An arginine juts from a helix of the target, at the edge of a patch of leucine, tyrosine and valine, so that this site sets charge right beside hydrophobic surface. The target is a CheY chemotaxis protein, or CheY-like receiver domain, from Algoriphagus.

Target sequence: MEFSEIVLIDDDKLYTEVVKRRLCGFGFRNKVRIFLDGSPAIDYIRSLSNNLNFQETILILLDLKMPVMDGWAFLDEFGKFDYHFKERFKIVVITNFIGMEQRNRAVSYKEVIGYYHKPFNKTSVRGILEDLKVSFYEE

The starting design is a 75-residue minibinder: MSRRERRRVITVLRLLAYLYRRGKLTAEEAERLVDIILDADDDDQGDYAKDVKEYAMDTFGDDDARTRELAREAQ

Folding the sequences together gives this model.
């Protein structure tokens, strides 16, 4: 269950900086990369798809509600990448959207392995770690 | 939440207010950081307060004695 970095995509700058520290407090030693908007996040991912030496696994923590490119638009753009490239990513949605319909839609994307309500806490971390174990076992 | 953790939460809120009064934080920044702590579950508020304190000290902290005192008390 090793990944080179965690990509945090969420428009709330102060929250993302605090969550970066929360991740360290939970024992994550990975590099954390923050994007405040889905568009530069997609650009970053595209740059990885063009790198012939990219072979690492990336965990994405994605908020759905963002003003410029929301998390749904991000997932749609992400879905356009090659299937084998996308397998290098594990996506966990962490958001304030509540509802079975929203959850069912999010988990319909194959690379989405979990869906949790904000704020990022001990329960969500425990769930994410279990989702990661299941995801790697199925590969 | 333990009495120690509740004290940490309160002390960090005082630190944020003090940094605001020093002009190191805008009102919006101070309010958001307070909300980040208070929106967390009781079991997590102490940890969020610790991390907010560390972020605030790293980003907005000053070398004055009162800032250092409040940060130390928040441990």
């Amino acid at each position: 269950m090793e990944f080179s970095e965690i990509v945090l995509i969420d428009d709330d700058k102060l929250y993302t900086e605090v969550v970066k520290r929360r991740l360290c407090g939970f024992g994550f030693r990975n590099k954390v990369r923050i994007f405040l908007d889905g568009s530069p996040a997609i650009d970053y991912i595209r740059s990885l798809s063009n790198n012939l030496n990219f072979q690492e696994t990336i965990l994405i923590l994605l908020d759905l509600k963002m003003p410029v490119m929301d998390g749904w638009a991000f997932l749609d753009e992400f879905g356009k990448f090659d299937y084998h490239f996308k397998e290098r990513f594990k996506i966990v949605v962490i958001t304030n959207f509540i509802g079975m319909e929203q959850r069912n839609r999010a988990v319909s994307y194959k690379e989405v392995i979990g869906y949790y309500h904000k704020p990022f806490n001990k329960t969500s971390v425990r769930g994410i770690l279990e989702d990661l174990k299941v995801s790697f076992y199925e590969e | 939440m333990s009495r120690r953790e509740r004290r940490r939460v309160i002390t960090v809120l005082r630190l944020l207010a003090y940094l605001y009064r020093r002009g190191k934080l805008t009102a919006e920044e101070a309010e958001r950081l307070v909300d980040i702590i208070l929106d967390a579950d009781d079991d997590d508020q102490g940890d969020y307060a610790k991390d907010v304190k560390e972020y605030a000290m790293d980003t907005f902290g000053d070398d004055d004695a009162r800032t250092r005192e409040l940060a130390r008390e928040a441990q």

All structures and outcomes here are computed predictions, and none comes from an experiment.

On the binder's second helix, Glu29, Arg32, Leu33 and Ile36 gather around target Leu14, and Arg32 pairs with target Asp12. From its third helix, Tyr48, Val52 and Tyr55 extend the hydrophobic contact, while aspartates face the jutting arginine, target Arg22, and its neighbour Arg21. Each variant is made from the best design so far, called the working design, and compared with it.

What happens when the binder takes the replacement Ile36 to Val? Predicted affinity decreases, so isoleucine stays. Valine still meets target Tyr15 and Val18 but no longer reaches Leu14, which suggests that isoleucine's extra carbon helps span the patch.

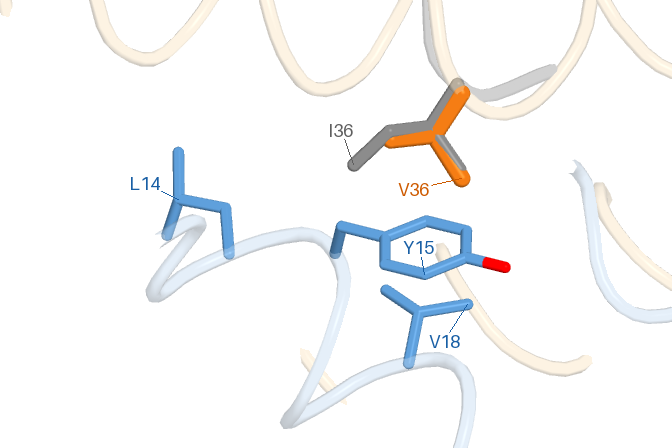
Ile36 to Val beside target Leu14, Tyr15 and Val18, with the old side chain gray, the new one orange and target residues blue. Here and below, any dashes link polar atoms that lie close in one sampled model; a bond that most other predictions lack is treated as absent in the text.

How does Asp51 to Ser fare? Predicted affinity increases, and serine enters the working design. It remains against target Arg21 and Arg22, trading a salt bridge with Arg22 for a hydrogen bond to that residue's backbone. Binder Asp44 now pairs with Arg22, so the gain may come from less crowding of negative charges around the arginine.

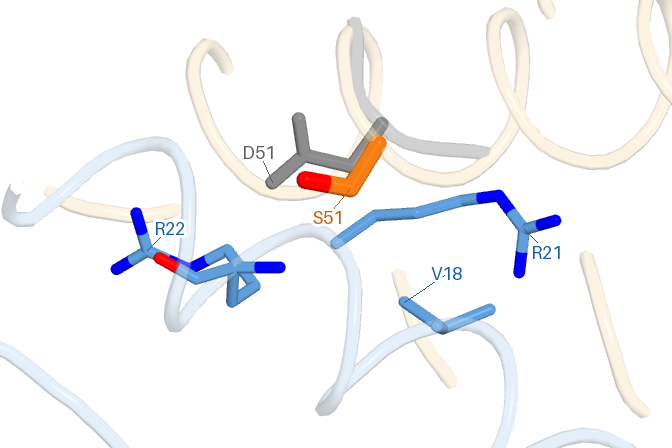
Asp51 to Ser, with target Val18, Arg21 and Arg22.

What about Asp39 to Glu together with Lys53 to Met? Predicted affinity is higher, and both are carried forward. Either acid at 39 only grazes target Pro119, and neither residue at 53 keeps a steady hold on the target. The contacts do not explain the gain.

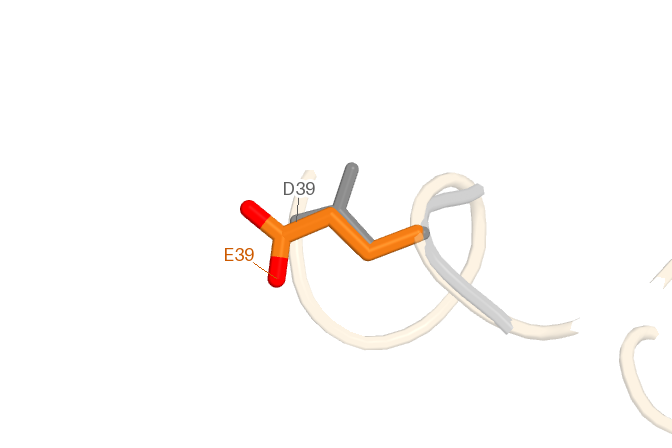
Asp39 to Glu, with no target residue near enough to draw.

Where do Glu39 to Lys, Tyr48 to Phe and Tyr55 to Phe lead? Predicted affinity is lower, and the variant is set aside. Lacking a hydroxyl, Phe48 loses the hydrogen bond to the backbone of target Phe120 and touches Pro119 instead. Phe55 keeps tyrosine's partners, while Lys39 loses a faint contact. The missing hydrogen bond is a plausible cause, though it is not tested alone.

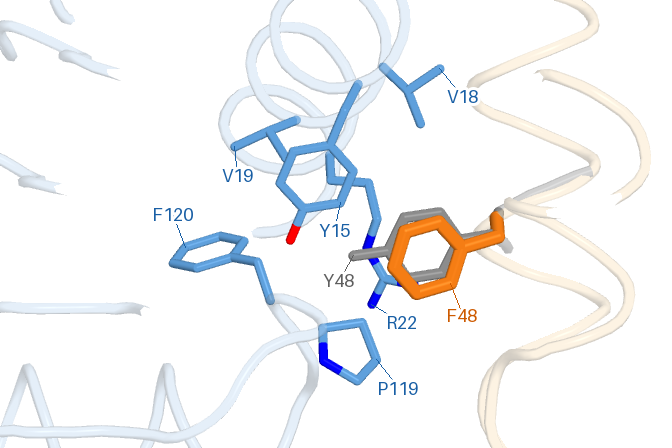
Tyr48 to Phe among target Val18, Arg22, Pro119 and Phe120.

What does Thr59 to Glu do? Predicted affinity is about the same, and threonine remains. Neither side chain engages the target steadily from this third-helix position, so the added charge has no evident partner.

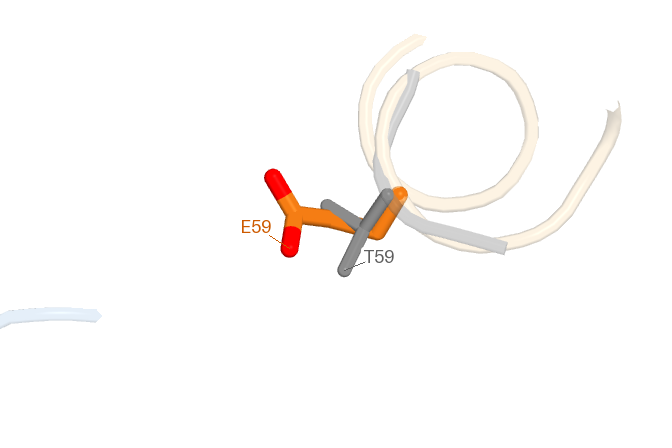
Thr59 to Glu, with no target residue within drawing range.

And Glu54 to Leu? Predicted affinity holds roughly level, so the working design is unchanged. Leucine lies against target Arg21, which glutamate only brushes, but a closer contact need not bring a benefit.

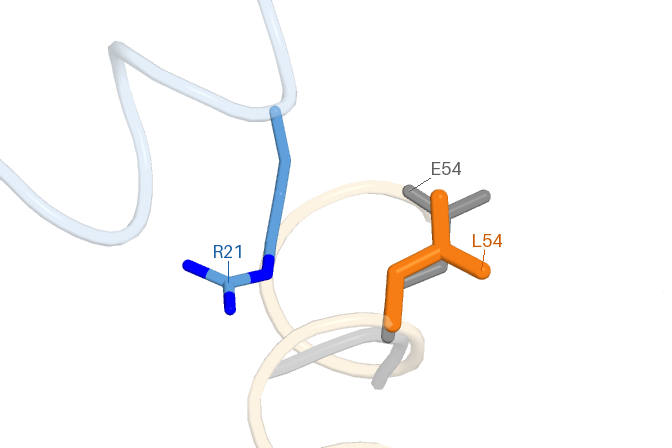
Glu54 to Leu next to target Arg21.

What follows from Asp44 to Trp? Predicted affinity decreases sharply, and aspartate stays. Tryptophan keeps contact with target Asn121 and adds Phe26 and Lys122, but gives up the salt bridge to Arg22. Binder Ser51 also loses target Arg21. The added surface apparently cannot make up for the lost charge pairing.

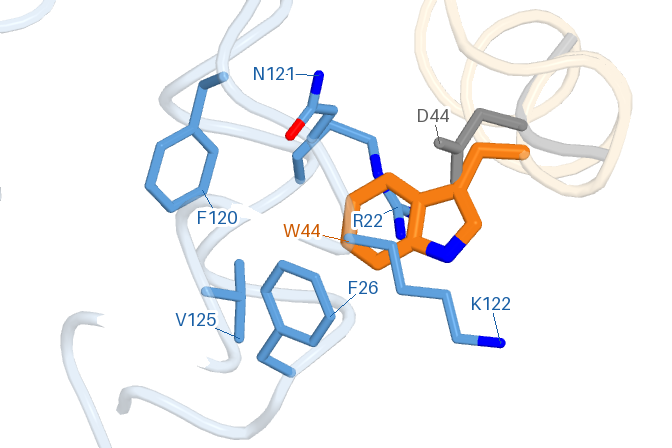
Asp44 to Trp among target Arg22, Phe26, Asn121 and Lys122.

How does a charge reversal, Glu29 to Lys, turn out? Predicted affinity is lower, and the replacement is dropped. Both side chains rest against target Leu14, so the contacts offer no explanation. A positive charge one turn from binder Arg32 may be unfavorable.

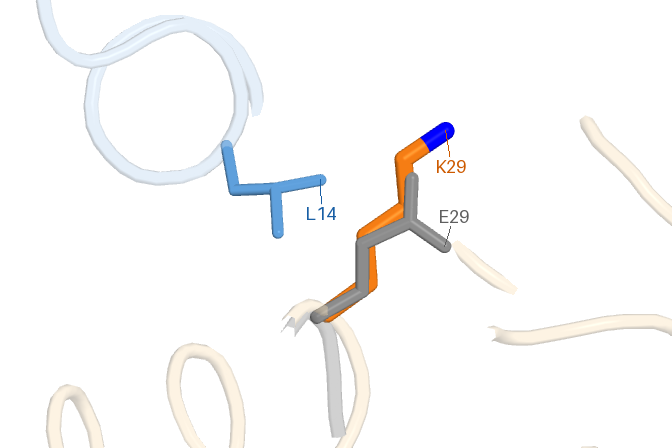
Glu29 to Lys beside target Leu14.

What comes of Ser51 to Ile? Predicted affinity is far lower, leaving serine in place. Isoleucine keeps target Arg21 and gains Val18 but loses Arg22. Since serine also outperforms aspartate, this position seems to suit a small, uncharged polar residue beside the arginines.

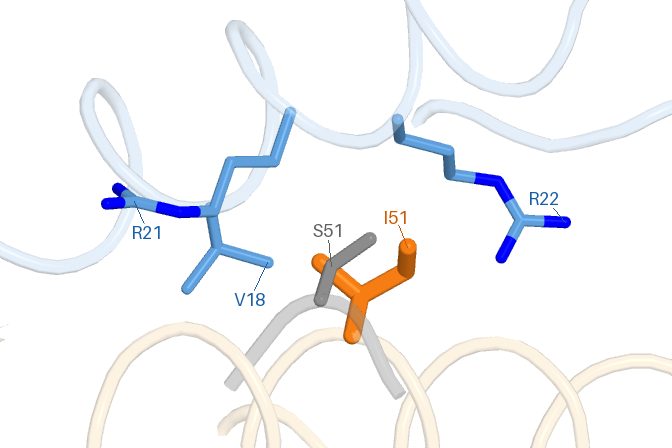
Ser51 to Ile, with target Val18, Arg21 and Arg22.

What if Leu33 to Gln accompanies Asp44 to Val? There is a large decrease in predicted affinity, and neither is kept. Gln33 still touches target Leu14 and hydrogen-bonds to Asp12, while Val44 meets target Pro119 and Asn121 but cannot form the salt bridge to Arg22. The whole binder shifts, gaining contacts with target Asp11 and Pro119 as its Glu29, Arg32 and Ile36 leave Leu14. Either replacement could be responsible.

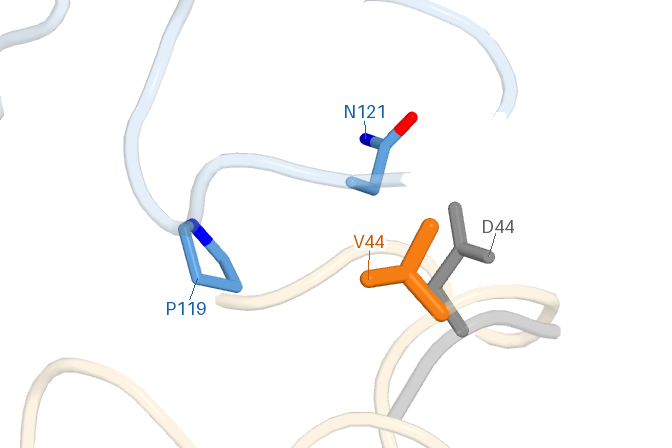
Asp44 to Val near target Pro119 and Asn121, with the old binder overlaid on the new pose.

How do Asp47 to Gln and Tyr48 to Leu perform together? Predicted affinity is much lower, so both are discarded. Gln47 loses the salt bridge to target Arg22. Leu48 retains only that arginine, giving up target Val18 and Phe120, including the backbone hydrogen bond. Losing tyrosine's reach probably matters, although the two effects are not separated.

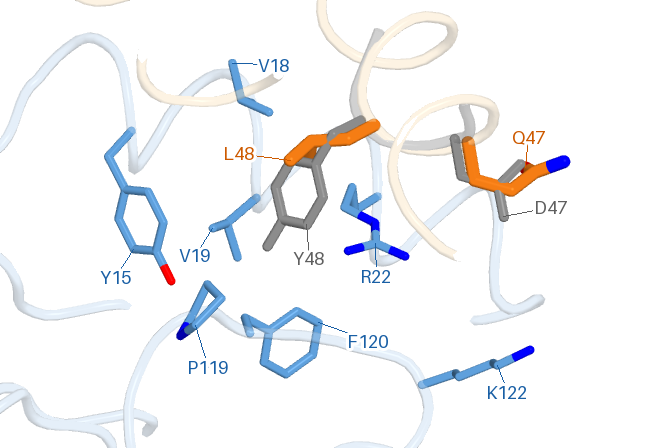
Tyr48 to Leu and Asp47 to Gln, with target Val18, Arg22 and Phe120.

What is the effect of Leu33 to Ala, Glu39 to Asp and Tyr55 to Phe? Predicted affinity decreases steeply, and the working design stands. Positions 39 and 55 keep their contacts, but alanine hardly reaches target Leu14. Binder Glu29, Ile36 and Ser51 also lose target Leu14, Val18 and Arg21, respectively. This suggests looser packing around the shortened residue, though the other replacements may contribute.

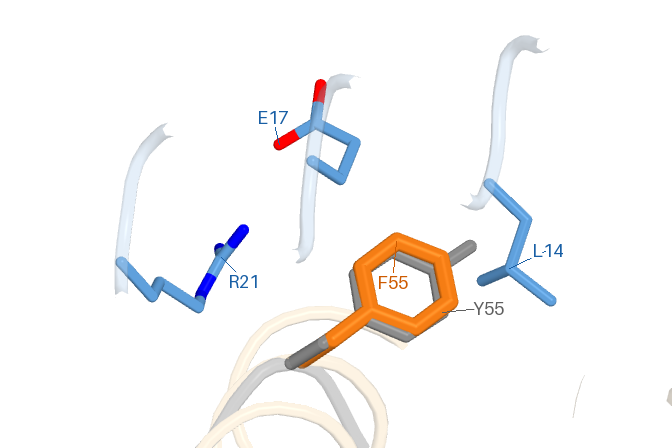
Tyr55 to Phe against target Leu14, Glu17 and Arg21.

What results from Tyr20 to His, Glu31 to Arg and Asp44 to Glu? Predicted affinity increases, and all three join the working design. Positions 20 and 31 have no lasting target contact before or after. Glu44, one carbon longer than aspartate, keeps target Arg22 and Asn121 and reaches Lys122, adding a salt bridge and a hydrogen bond to its backbone. That reach is a plausible explanation, but no variant isolates it.

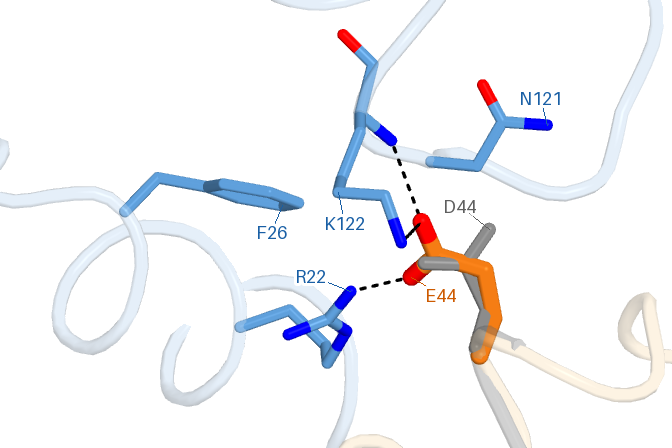
Asp44 to Glu among target Arg22, Phe26, Asn121 and Lys122.

Where does Glu39 to Trp take the design? Predicted affinity is essentially unchanged, and glutamate stays. Whereas glutamate skims target Pro119, tryptophan lies against Tyr15, Asn96, Lys118 and Pro119. Why this broader contact brings no gain is unclear.

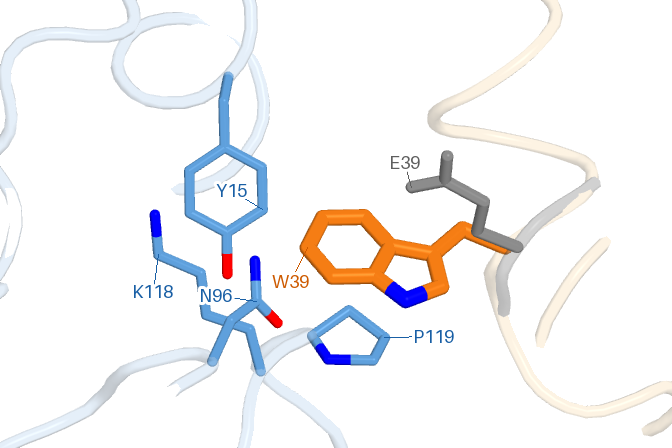
Glu39 to Trp, with target Tyr15, Asn96, Lys118 and Pro119.

How about Asp47 to Ala? Predicted affinity stays much the same, and the replacement is not adopted. Alanine scarcely meets target Arg22, and binder Tyr48 loses its packing against target Phe120. In this working design Asp47 touches Arg22 without a salt bridge, which may be why it is dispensable.

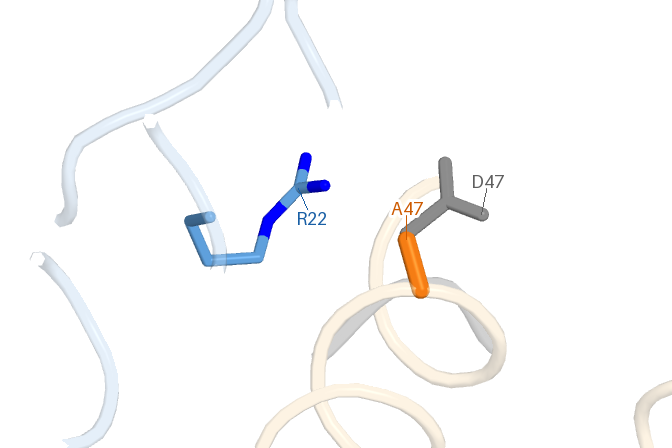
Asp47 to Ala beside target Arg22.

What do Glu29 to Ala and Asp58 to Ser produce? Predicted affinity decreases, and neither goes forward. Alanine nearly loses target Leu14, while serine exchanges the salt bridge with target Arg21 for a hydrogen bond. Either diminished contact could account for the decline.

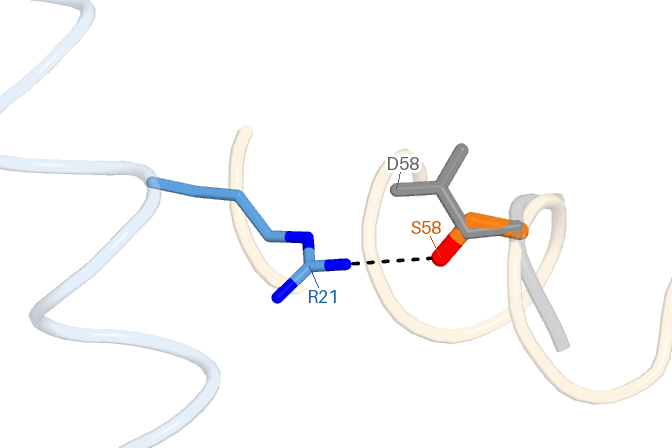
Asp58 to Ser next to target Arg21.

What happens with Glu54 to Gln and Tyr55 to His? Predicted affinity is far lower, and both are rejected. Gln54 makes fuller contact with target Arg21, while His55 keeps target Glu17 and Arg21 but loses Leu14. Packing also lapses between binder Tyr48 and target Phe120, and between binder Ser51 and target Arg21. The smaller, more polar ring is the likelier culprit, since position 54 tolerates even leucine.

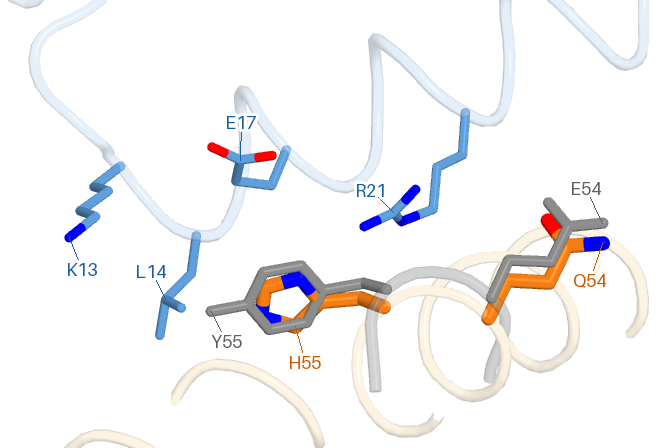
Tyr55 to His and Glu54 to Gln, with target Lys13, Leu14, Glu17 and Arg21.

And what of Glu54 to Asp? Predicted affinity is about level, so glutamate is retained. Both acids only graze target Arg21, consistent with a permissive position at the rim of the interface.

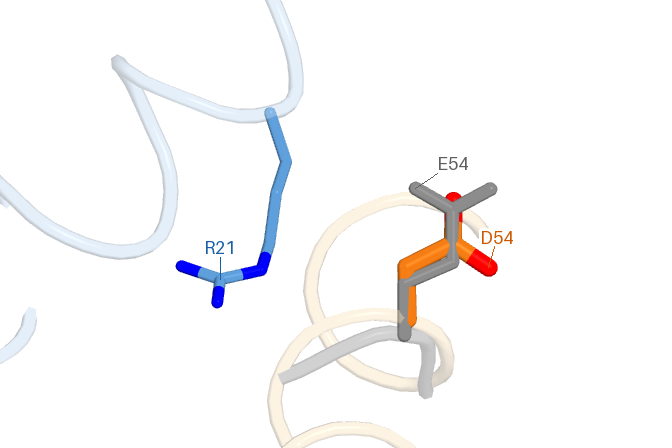
Glu54 to Asp beside target Arg21.

The best design overall carries Tyr20 to His, Glu31 to Arg, Asp39 to Glu, Asp44 to Glu, Asp51 to Ser and Lys53 to Met. Its predicted affinity is far higher than that of the start, and its interface is modelled with confidence.

Final sequence: MSRRERRRVITVLRLLAYLHRRGKLTAEEARRLVDIILEADDDEQGDYAKSVMEYAMDTFGDDDARTRELAREAQ

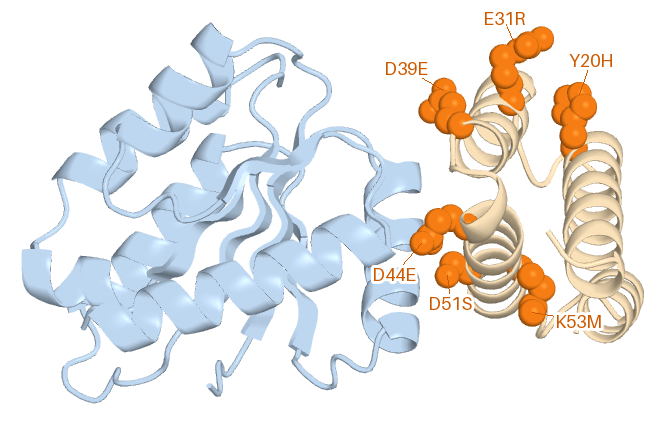
The final complex, with the target pale blue, the binder pale orange and side chains that differ from the start as orange spheres.

What, then, does this target want from a binder? The predictions favor hydrophobic cover over target Leu14, Tyr15 and Val18, supplied by binder Leu33, Ile36, Val52 and Tyr55, with Tyr48 reaching the backbone of target Phe120. Around that core they favor glutamate at binder position 44, pairing with target Arg22 and Lys122, and a small polar serine at 51. Binder Glu29 stays beside target Leu14, while binder Arg32 and Asp58 pair with target Asp12 and Arg21. The case for positions 33, 48, 55 and 58 rests on combined replacements, and 32 and 52 are never varied.

The predictions argue against shrinking the hydrophobic residues, removing the acid at 44, placing a bulky hydrophobic residue at 51 or reversing the charge at 29. Extra contact from positions 39 and 54 brings no evident predicted gain.